Interface mutations in a minibinder directed at FabG

The target is the 3-oxoacyl-[acyl-carrier-protein] reductase FabG, modelled with the sequence: MVDLPLSGQTVLVTGATGGIGRSIALRLAELGGHPILHYRSHEDEAQALLETMGGQGTLVQADLTENDGAQRLWEAAEDRVGRIHSLVNNAGIRATARIEDDFNVWSAAWEADLRVNLRAPADLCRMAIQHFCAFDGGRIVNIASRAAQRGYTEDHMPYGASKAGLINLTKTIARSFGADGIIAIAIAPGFVRTEMAEEFIRAKGKDAAVGDVPIGEMVAPSEVAELVCFALRPEQKSLSGATLDVNGASYVR

The starting design is a helical minibinder with the sequence: MTILERLRRRFEDERGLDLADMFRHFRREYEATASHRRAAKALKDEFGLSDDDAEELADFFEELLI

In silico complex, binder last:
């Protein structure tokens, strides 16, 4: 009998109640880990997820749009569990910023996107690095996007920019803190089969949803989650500093 | 009622349009131009939609393509 791959590990997952975050939380629990499930709102959904996981996890509420929201999240998580072995920065938003907007509307969209997608992860990484250095190391997995590397659309300039910043932050952490036993990896998903896409496929058929993507299908959230959990395994040290593309070859670099 | 169920009622049931066909037109323009605006305009023009309807559909379809 062999221990499960992530047995004994506690992992903070931001934005854990929906989308890719939910799949990460579920897979992490299946592999023997203890997810700390961050959510912002909809406490009923968060409770239901924990019940689905047989109570294998800890819920922590925080609003990452607040200046000290990431700091409060980490402190609350640490108070609940004592030792956190890994951080998964998954929470994000996609702000709309049009060049035709009033400057105040444009500026607010940029500030919100940078706050949630880049500054909050950076603040959590700061807390995590301090915590990991007090122990025998730890892991950070940052969920970026193919938009970070490919570019995106004219109405969502902040999204690709914040996610590109997150990729660069990951590289800096990997290079600077490797000697402290810290491993940092970015994952850049794209063309992911969301709950909305699943519903569309059920209604209109698979062919209706798939464009000219070379693999002929959208990327399953569970496939992204599997890769995240693989990156969290203790033996995966040489991935540090990598950005792992998972987009079905809808974008290559 | 999900967003998709609302869109099917409004465009398929009430107007006889096909969301899969509309998505194909949106996707084609969106991929060609990397522009939400141009893809929304293409929907509007091809299917005779109001600005509000085209934008609502464009928002939904773009979520399928992120």
């Amino acid at each position: 009998m062999v221990d499960l791959p992530l047995s004994g590990q506690t992992v903070l997952v931001t934005g854990a109640t929906g989308g890719i975050g939910r799949s990460i939380a579920l897979r992490l629990a299946e592999l023997g880990g203890h997810p700390i499930l961050h959510y912002r709102s909809h406490e009923d959904e968060a409770q239901a997820l924990l019940e689905t996981m047989g109570g294998q996890g800890t819920l922590v509420q925080a609003d990452l749009t607040e200046n000290d929201g990431a700091q409060r999240l980490w402190e609350a998580a640490e108070d609940r569990v004592g030792r956190i072995h890994s951080l998964v920065n998954n929470a994000g938003i996609r702000a709309t910023a049009r060049i035709e907007d009033d400057f105040n509307v444009w500026s607010a969209a940029w500030e919100a996107d940078l706050r949630v997608n880049l500054r909050a992860p950076a603040d959590l990484c700061r807390m995590a690095i301090q915590h990991f250095c007090a122990f025998d190391g730890g892991r950070i997995v940052n969920i970026a996007s193919r938009a970070a590397q490919r570019g995106y659309t004219e109405d969502h300039m902040p999204y690709g920019a914040s996610k590109a910043g997150l990729i660069n932050l990951t590289k800096t952490i990997a290079r600077s803190f490797g000697a402290d036993g810290i491993i940092a990896i970015a994952i850049a998903p794209g063309f992911v089969r969301t709950e909305m896409a699943e519903e569309f496929i059920r209604a209109k058929g698979k062919d209706a949803a798939v464009g000219d993507v070379p693999i002929g299908e959208m990327v399953a959230p569970s496939e992204v989650a599997e890769l995240v959990c693989f990156a969290l395994r203790p033996e995966q040290k040489s991935l540090s500093g990598a950005t792992l593309d998972v987009n079905g070859a809808s974008y290559v670099r | 009622m999900t967003i998709l169920e609302r869109l099917r009622r409004r465009f398929e049931d009430e107007r006889g349009l096909d969301l899969a066909d509309m998505f194909r037109h949106f996707r084609r323009e969106y991929e060609a131009t990397a522009s939400h605006r141009r893809a929304a305009k293409a929907l509007k023009d091809e299917f005779g939609l109001s600005d509000d309807d085209a934008e609502e559909l464009a928002d939904f379809f773009e979520e399928l393509l992120i």

The site on the target combines a helical stretch bearing Met196, Phe200 and Lys204 with loops around Arg94, Glu154, Phe191 and Ala208. The binder has 66 residues, so any higher number belongs to the target. Initially, binder Leu4, Phe23, Phe60 and Leu64 gather around target Phe200, while salt bridges join binder Glu12 and Asp18 to Lys204, and binder Glu62 and Glu63 to Arg94. All structures and binding outcomes described here are computed, and none is measured. Each variant is made from the running best, which at first is the starting design.

Judged against the running best, the Arg37→Met variant has a predicted hold that is neither firmer nor looser. Arg37, in helix 3, forms salt bridges with target Glu100 and Glu154. Methionine gives these up but rests against Glu154 and makes a backbone hydrogen bond to it, which may compensate. The mutation is not carried forward.

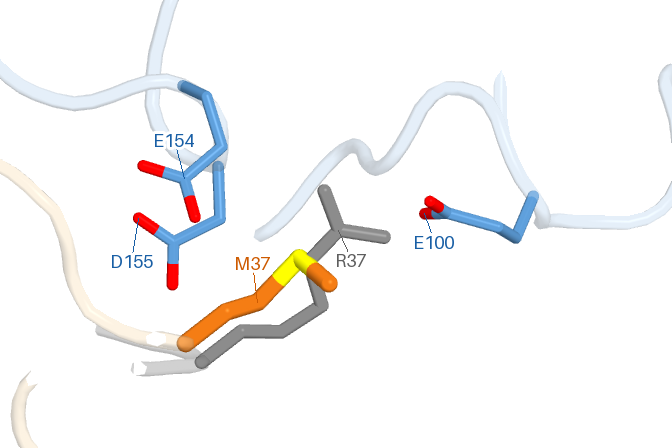
Arg37→Met, with the old side chain gray, the new one orange, and target Glu100, Glu154 and Asp155 blue. Throughout, dashed lines are the polar contacts of just the one model drawn; the text counts only contacts that most of the models share.

Predicted affinity declines with Leu64→Glu. The leucine, in helix 4, lies against target Met196, Ala197 and Phe200, whereas the glutamate variant cannot be placed reliably on the target. The probable cause is the cost of stripping water from a carboxylate among nonpolar groups.

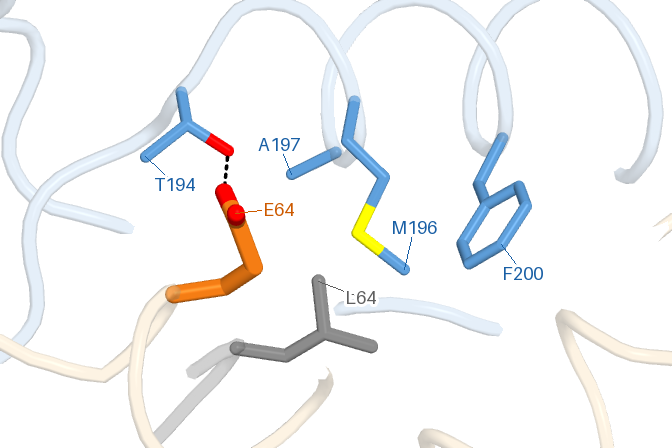
Leu64→Glu beside target Thr194, Met196, Ala197 and Phe200.

I would class Ala34→Lys as a setback for predicted binding. This loop alanine only grazes target Tyr152, Thr153 and Glu154, and the lysine variant yields no dependable bound structure. A long side chain may not fit here despite the nearby acid, although the contacts do not establish the cause.

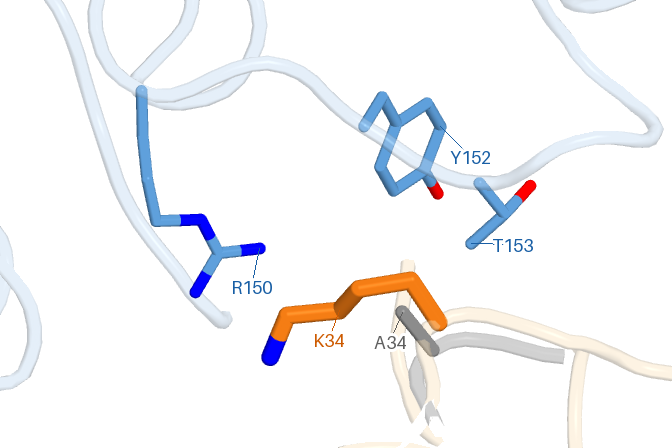
Ala34→Lys beside target Arg150, Tyr152 and Thr153.

Arg8→Met is predicted to favor complex formation. In helix 1, the arginine touches target Ala203 but brings its positive charge close to Lys204. Methionine preserves the Ala203 contact with a neutral chain, so relief of repulsion is the likely benefit. This variant becomes the running best.

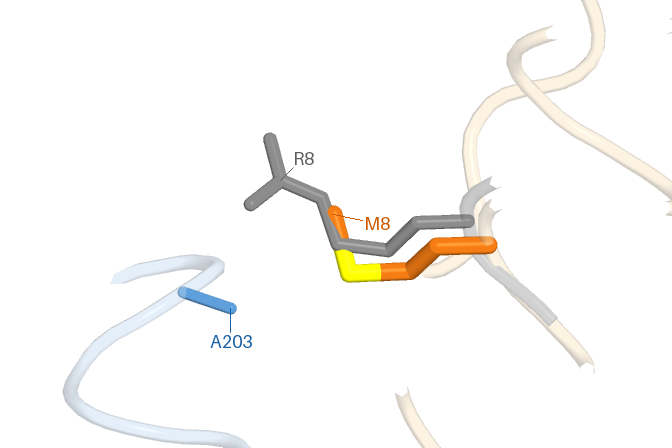
Arg8→Met beside target Ala203.

The computed binding outcome for Phe60→Arg is a loss. The helix 4 phenylalanine contacts both target Met196 and Phe200, while arginine retains only Met196, and binder Glu63 also loses its contact with that methionine. A flexible, charged chain appears to cover this nonpolar patch less well than an aromatic ring.

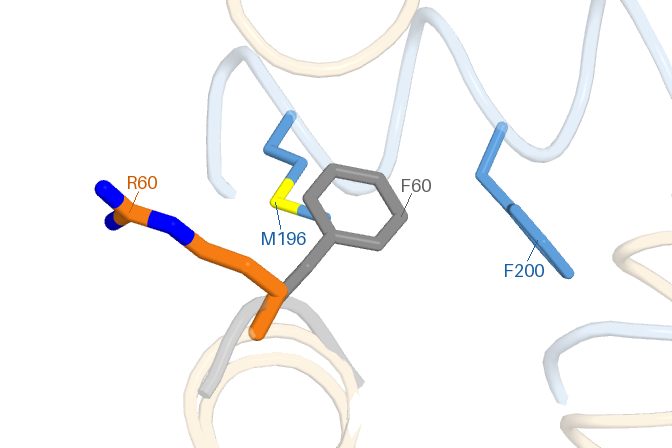
Phe60→Arg beside target Met196 and Phe200.

Relative to the running best, Arg27→Tyr/Phe60→Tyr has a firmer modelled hold on the target. Arg27, in helix 2, hydrogen bonds to the backbone of target Ala208, Ala209 and Val210; tyrosine instead lies against Phe191, Gly211 and Asp212. Tyr60 keeps the contacts with Met196 and Phe200. Elsewhere, binder Glu31 gains a salt bridge to Arg146, while bridges to Arg94 and Arg98 disappear. The contacts change more at position 27, but neither mutation is tested alone. Both are carried forward.

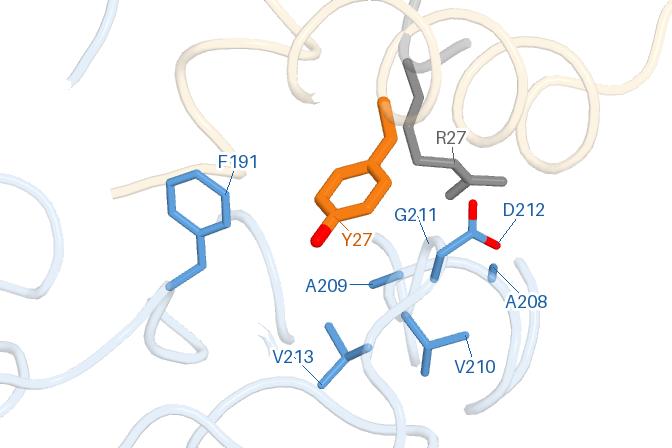
Arg27→Tyr beside target Phe191 and the segment from Ala208 to Val213.

Predicted affinity falls sharply with Glu12→Tyr/Arg38→Leu. Glu12, in helix 1, pairs with target Lys204, whereas Arg38, in helix 3, has no persistent partner on the target. The variant has no trustworthy bound arrangement. Removing the salt bridge is a plausible cause, but an effect of Leu38 on the binder itself cannot be excluded.

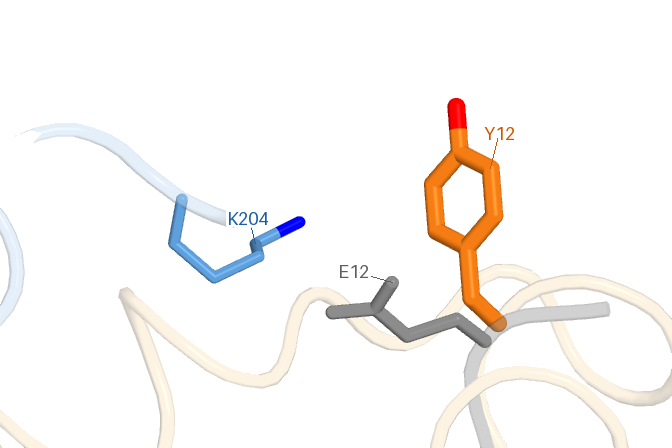
Glu12→Tyr beside target Lys204.

I would count His36→Leu/Glu62→His as detrimental to predicted binding. Position 36, in helix 3, only skims target Asp155 with either side chain. In helix 4, Glu62 makes a backbone hydrogen bond to Arg94 and touches His156; histidine contacts both and adds a hydrogen bond to Tyr152. These local contacts do not explain the decline, though losses elsewhere, including binder Glu31 against Phe191, may contribute.

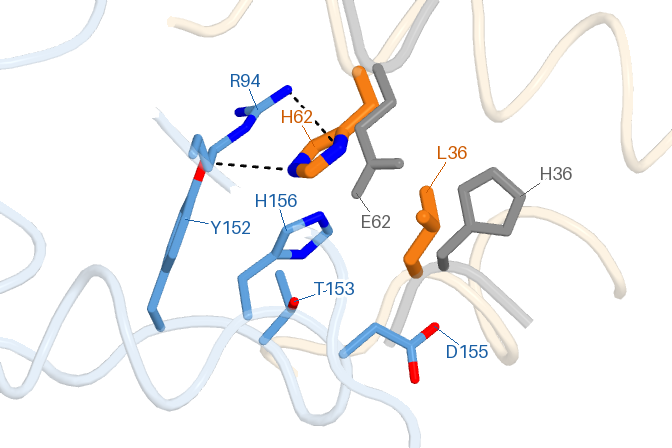
His36→Leu/Glu62→His beside target Arg94, Tyr152, Asp155 and His156.

Met8→Arg/Tyr27→Arg is predicted to disfavor complex formation strongly. Arg8 again sits near the like charge of target Lys204, and Arg27 exchanges the ring's packing for a hydrogen bond to the Ala209 backbone. Binder Glu31 also loses its bridge to Arg146. Since this variant differs from the start only by Tyr60, that residue alone seems insufficient to account for the earlier gains. Met8 and Tyr27 stay.

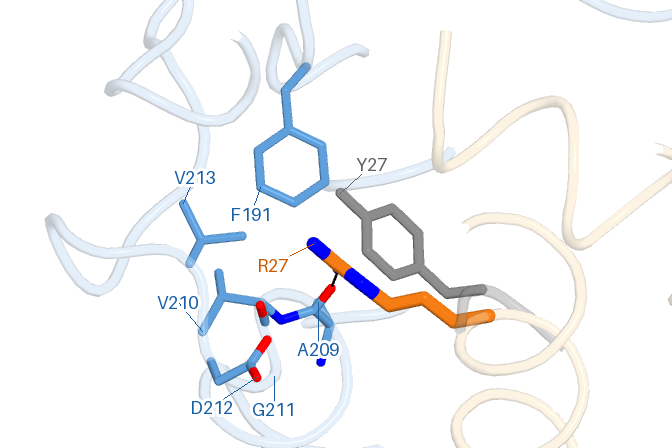
Tyr27→Arg beside target Phe191 and the segment from Ala209 to Val213.

For Ala20→Gly, computed binding is essentially unchanged. The helix 2 alanine rests on target Lys204 and Ala208, which glycine scarcely reaches. The methyl group therefore seems to contribute little, and with no gain from removing it, the running best keeps Ala20.

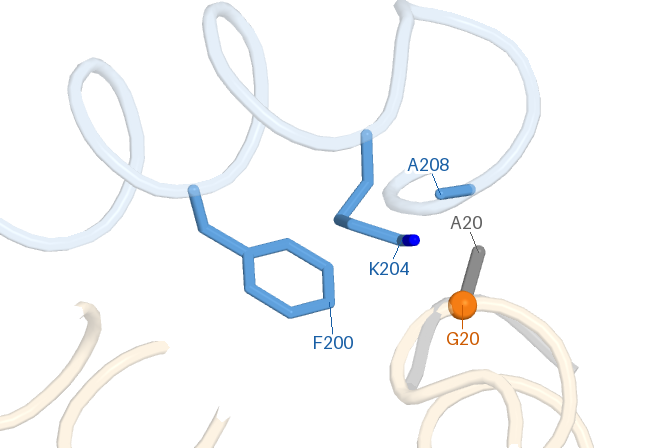
Ala20→Gly beside target Phe200, Lys204 and Ala208.

The Arg24→Asn/Leu64→Met variant is predicted to hold the target more firmly than the running best. Arg24, in helix 2, has no lasting target contact, but asparagine hydrogen bonds to the backbone of Asp207, Ala208, Val210 and Gly211. Its short amide can both donate and accept hydrogen bonds, which suits an exposed loop backbone. Met64 keeps leucine's contacts with Met196 and Phe200 and also reaches Ala197. Either mutation could supply the gain, and both are carried forward.

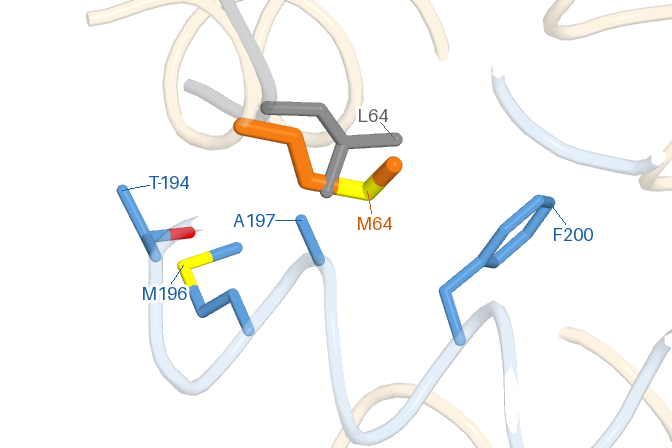
Leu64→Met beside target Thr194, Met196, Ala197 and Phe200.

Modelled affinity drops steeply with Tyr60→Ile/Phe61→His. These neighbors in helix 4 both contact target Phe200, and Tyr60 also covers Met196. Isoleucine merely brushes Met196, and histidine maintains no contact with the target. Loss of the aromatic cover probably outweighs new backbone hydrogen bonds between binder Met64 and Thr194, although the share of each mutation is unknown.

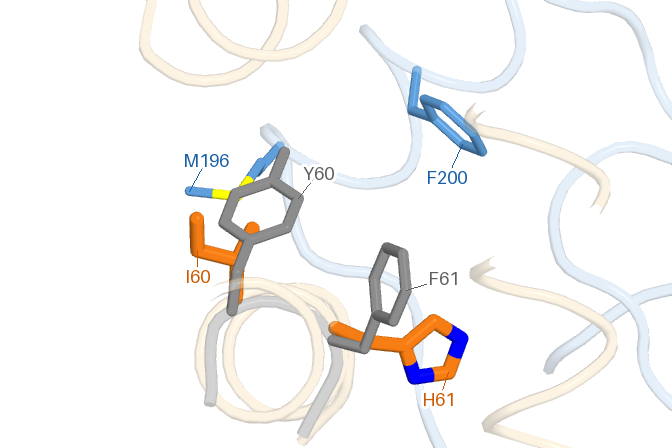
Tyr60→Ile/Phe61→His beside target Met196 and Phe200.

I would rate Arg37→Pro a step backward for predicted binding. The salt bridges to target Glu100 and Glu154 give way to glancing contact with Glu154 and Asp155. Because methionine is tolerated here in the starting design, lost charge is unlikely to be the whole explanation. Proline offers little replacement packing, lacks a backbone amide hydrogen and may alter the start of helix 3.

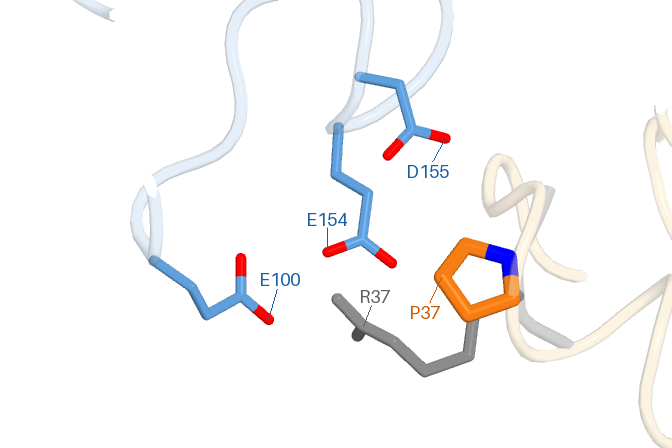
Arg37→Pro beside target Glu100, Glu154 and Asp155.

Glu62→Lys is expected to favor complex formation. The backbone hydrogen bond to target Arg94 persists, while lysine adds a salt bridge to Asp155 and both packing and a hydrogen bond with His156. Binder Tyr30 and His36 gain hydrogen bonds to the same loop, although Tyr27 loses some packing. A positive charge seems to complement this acidic loop, and the variant becomes the running best.

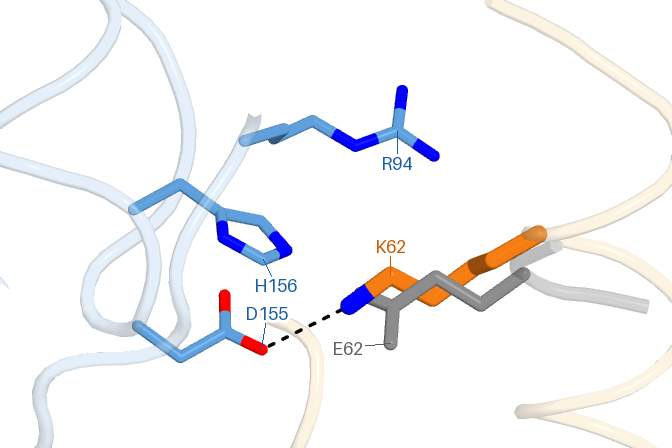
Glu62→Lys beside target Arg94, Asp155 and His156.

The computed result for Lys62→Glu/Met64→Leu is a loss of binding. Glutamate forfeits the interactions with target Asp155 and His156. Leucine still touches Met196, Ala197 and Phe200 but lacks the backbone hydrogen bonds that Met64 now makes with Thr194. The charge reversal could explain the decline alone, so the separate value of methionine remains uncertain.

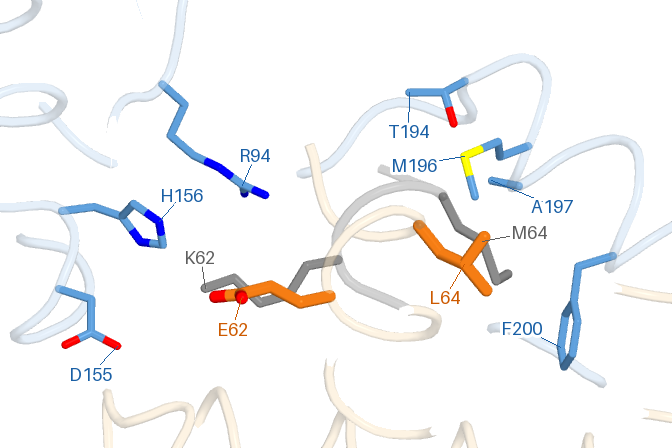
Lys62→Glu/Met64→Leu beside target Arg94, Asp155, His156, Thr194, Met196 and Phe200.

Against the running best, the modelled hold of Glu12→Asp/Ala20→Gly is about the same. Aspartate preserves the salt bridge to target Lys204 despite its shorter reach, and glycine again gives up most of alanine's contact with Lys204 and Ala208. This is consistent with charge mattering more than length at position 12. Neither mutation is retained.

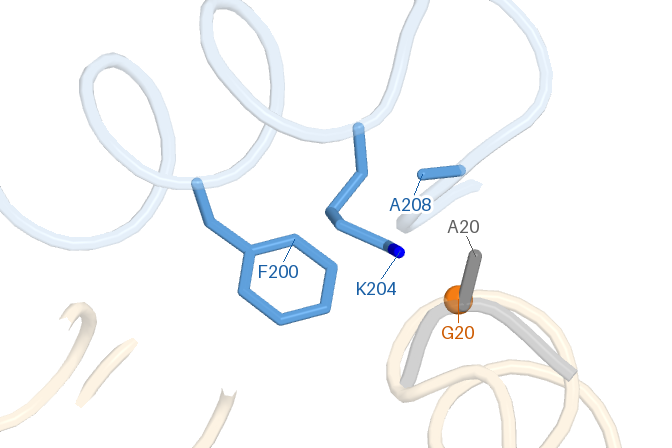
Ala20→Gly shown with target Phe200, Lys204 and Ala208.

The best design overall carries Arg8→Met/Arg24→Asn/Arg27→Tyr/Phe60→Tyr/Glu62→Lys/Leu64→Met. It is predicted to bind far better than the start, and its interface is modelled with confidence. Its sequence is: MTILERLMRRFEDERGLDLADMFNHFYREYEATASHRRAAKALKDEFGLSDDDAEELADYFKEMLI

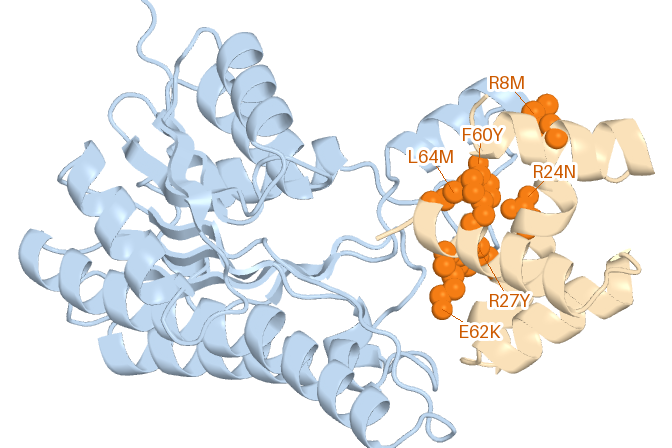
The final complex, with the target pale blue, the binder pale orange and the side chains that differ from the start as orange spheres.

The predictions favor a binder that covers target Met196 and Phe200 with large, mostly nonpolar side chains: aromatic rings at positions 60 and 61 and methionine or leucine at 64, supported by Leu4, Leu19 and Phe23. Along helix 2, they favor designs with tyrosine at 27 against target Phe191 and asparagine at 24 facing the loop backbone around Ala208, although each enters alongside another mutation.

Around this core, the favored charges follow the local target surface. Lysine at 62 faces Asp155, acids at 12 and 18 face Lys204, Glu31 faces Arg146 and Arg150, and a neutral residue at 8 avoids a like charge beside Lys204. Position 20 tolerates glycine, and position 37 tolerates methionine. The predictions argue against charged residues at 60 or 64, lysine at 34 and proline at 37, and against the paired mutations Tyr60→Ile/Phe61→His, Glu12→Tyr/Arg38→Leu and His36→Leu/Glu62→His.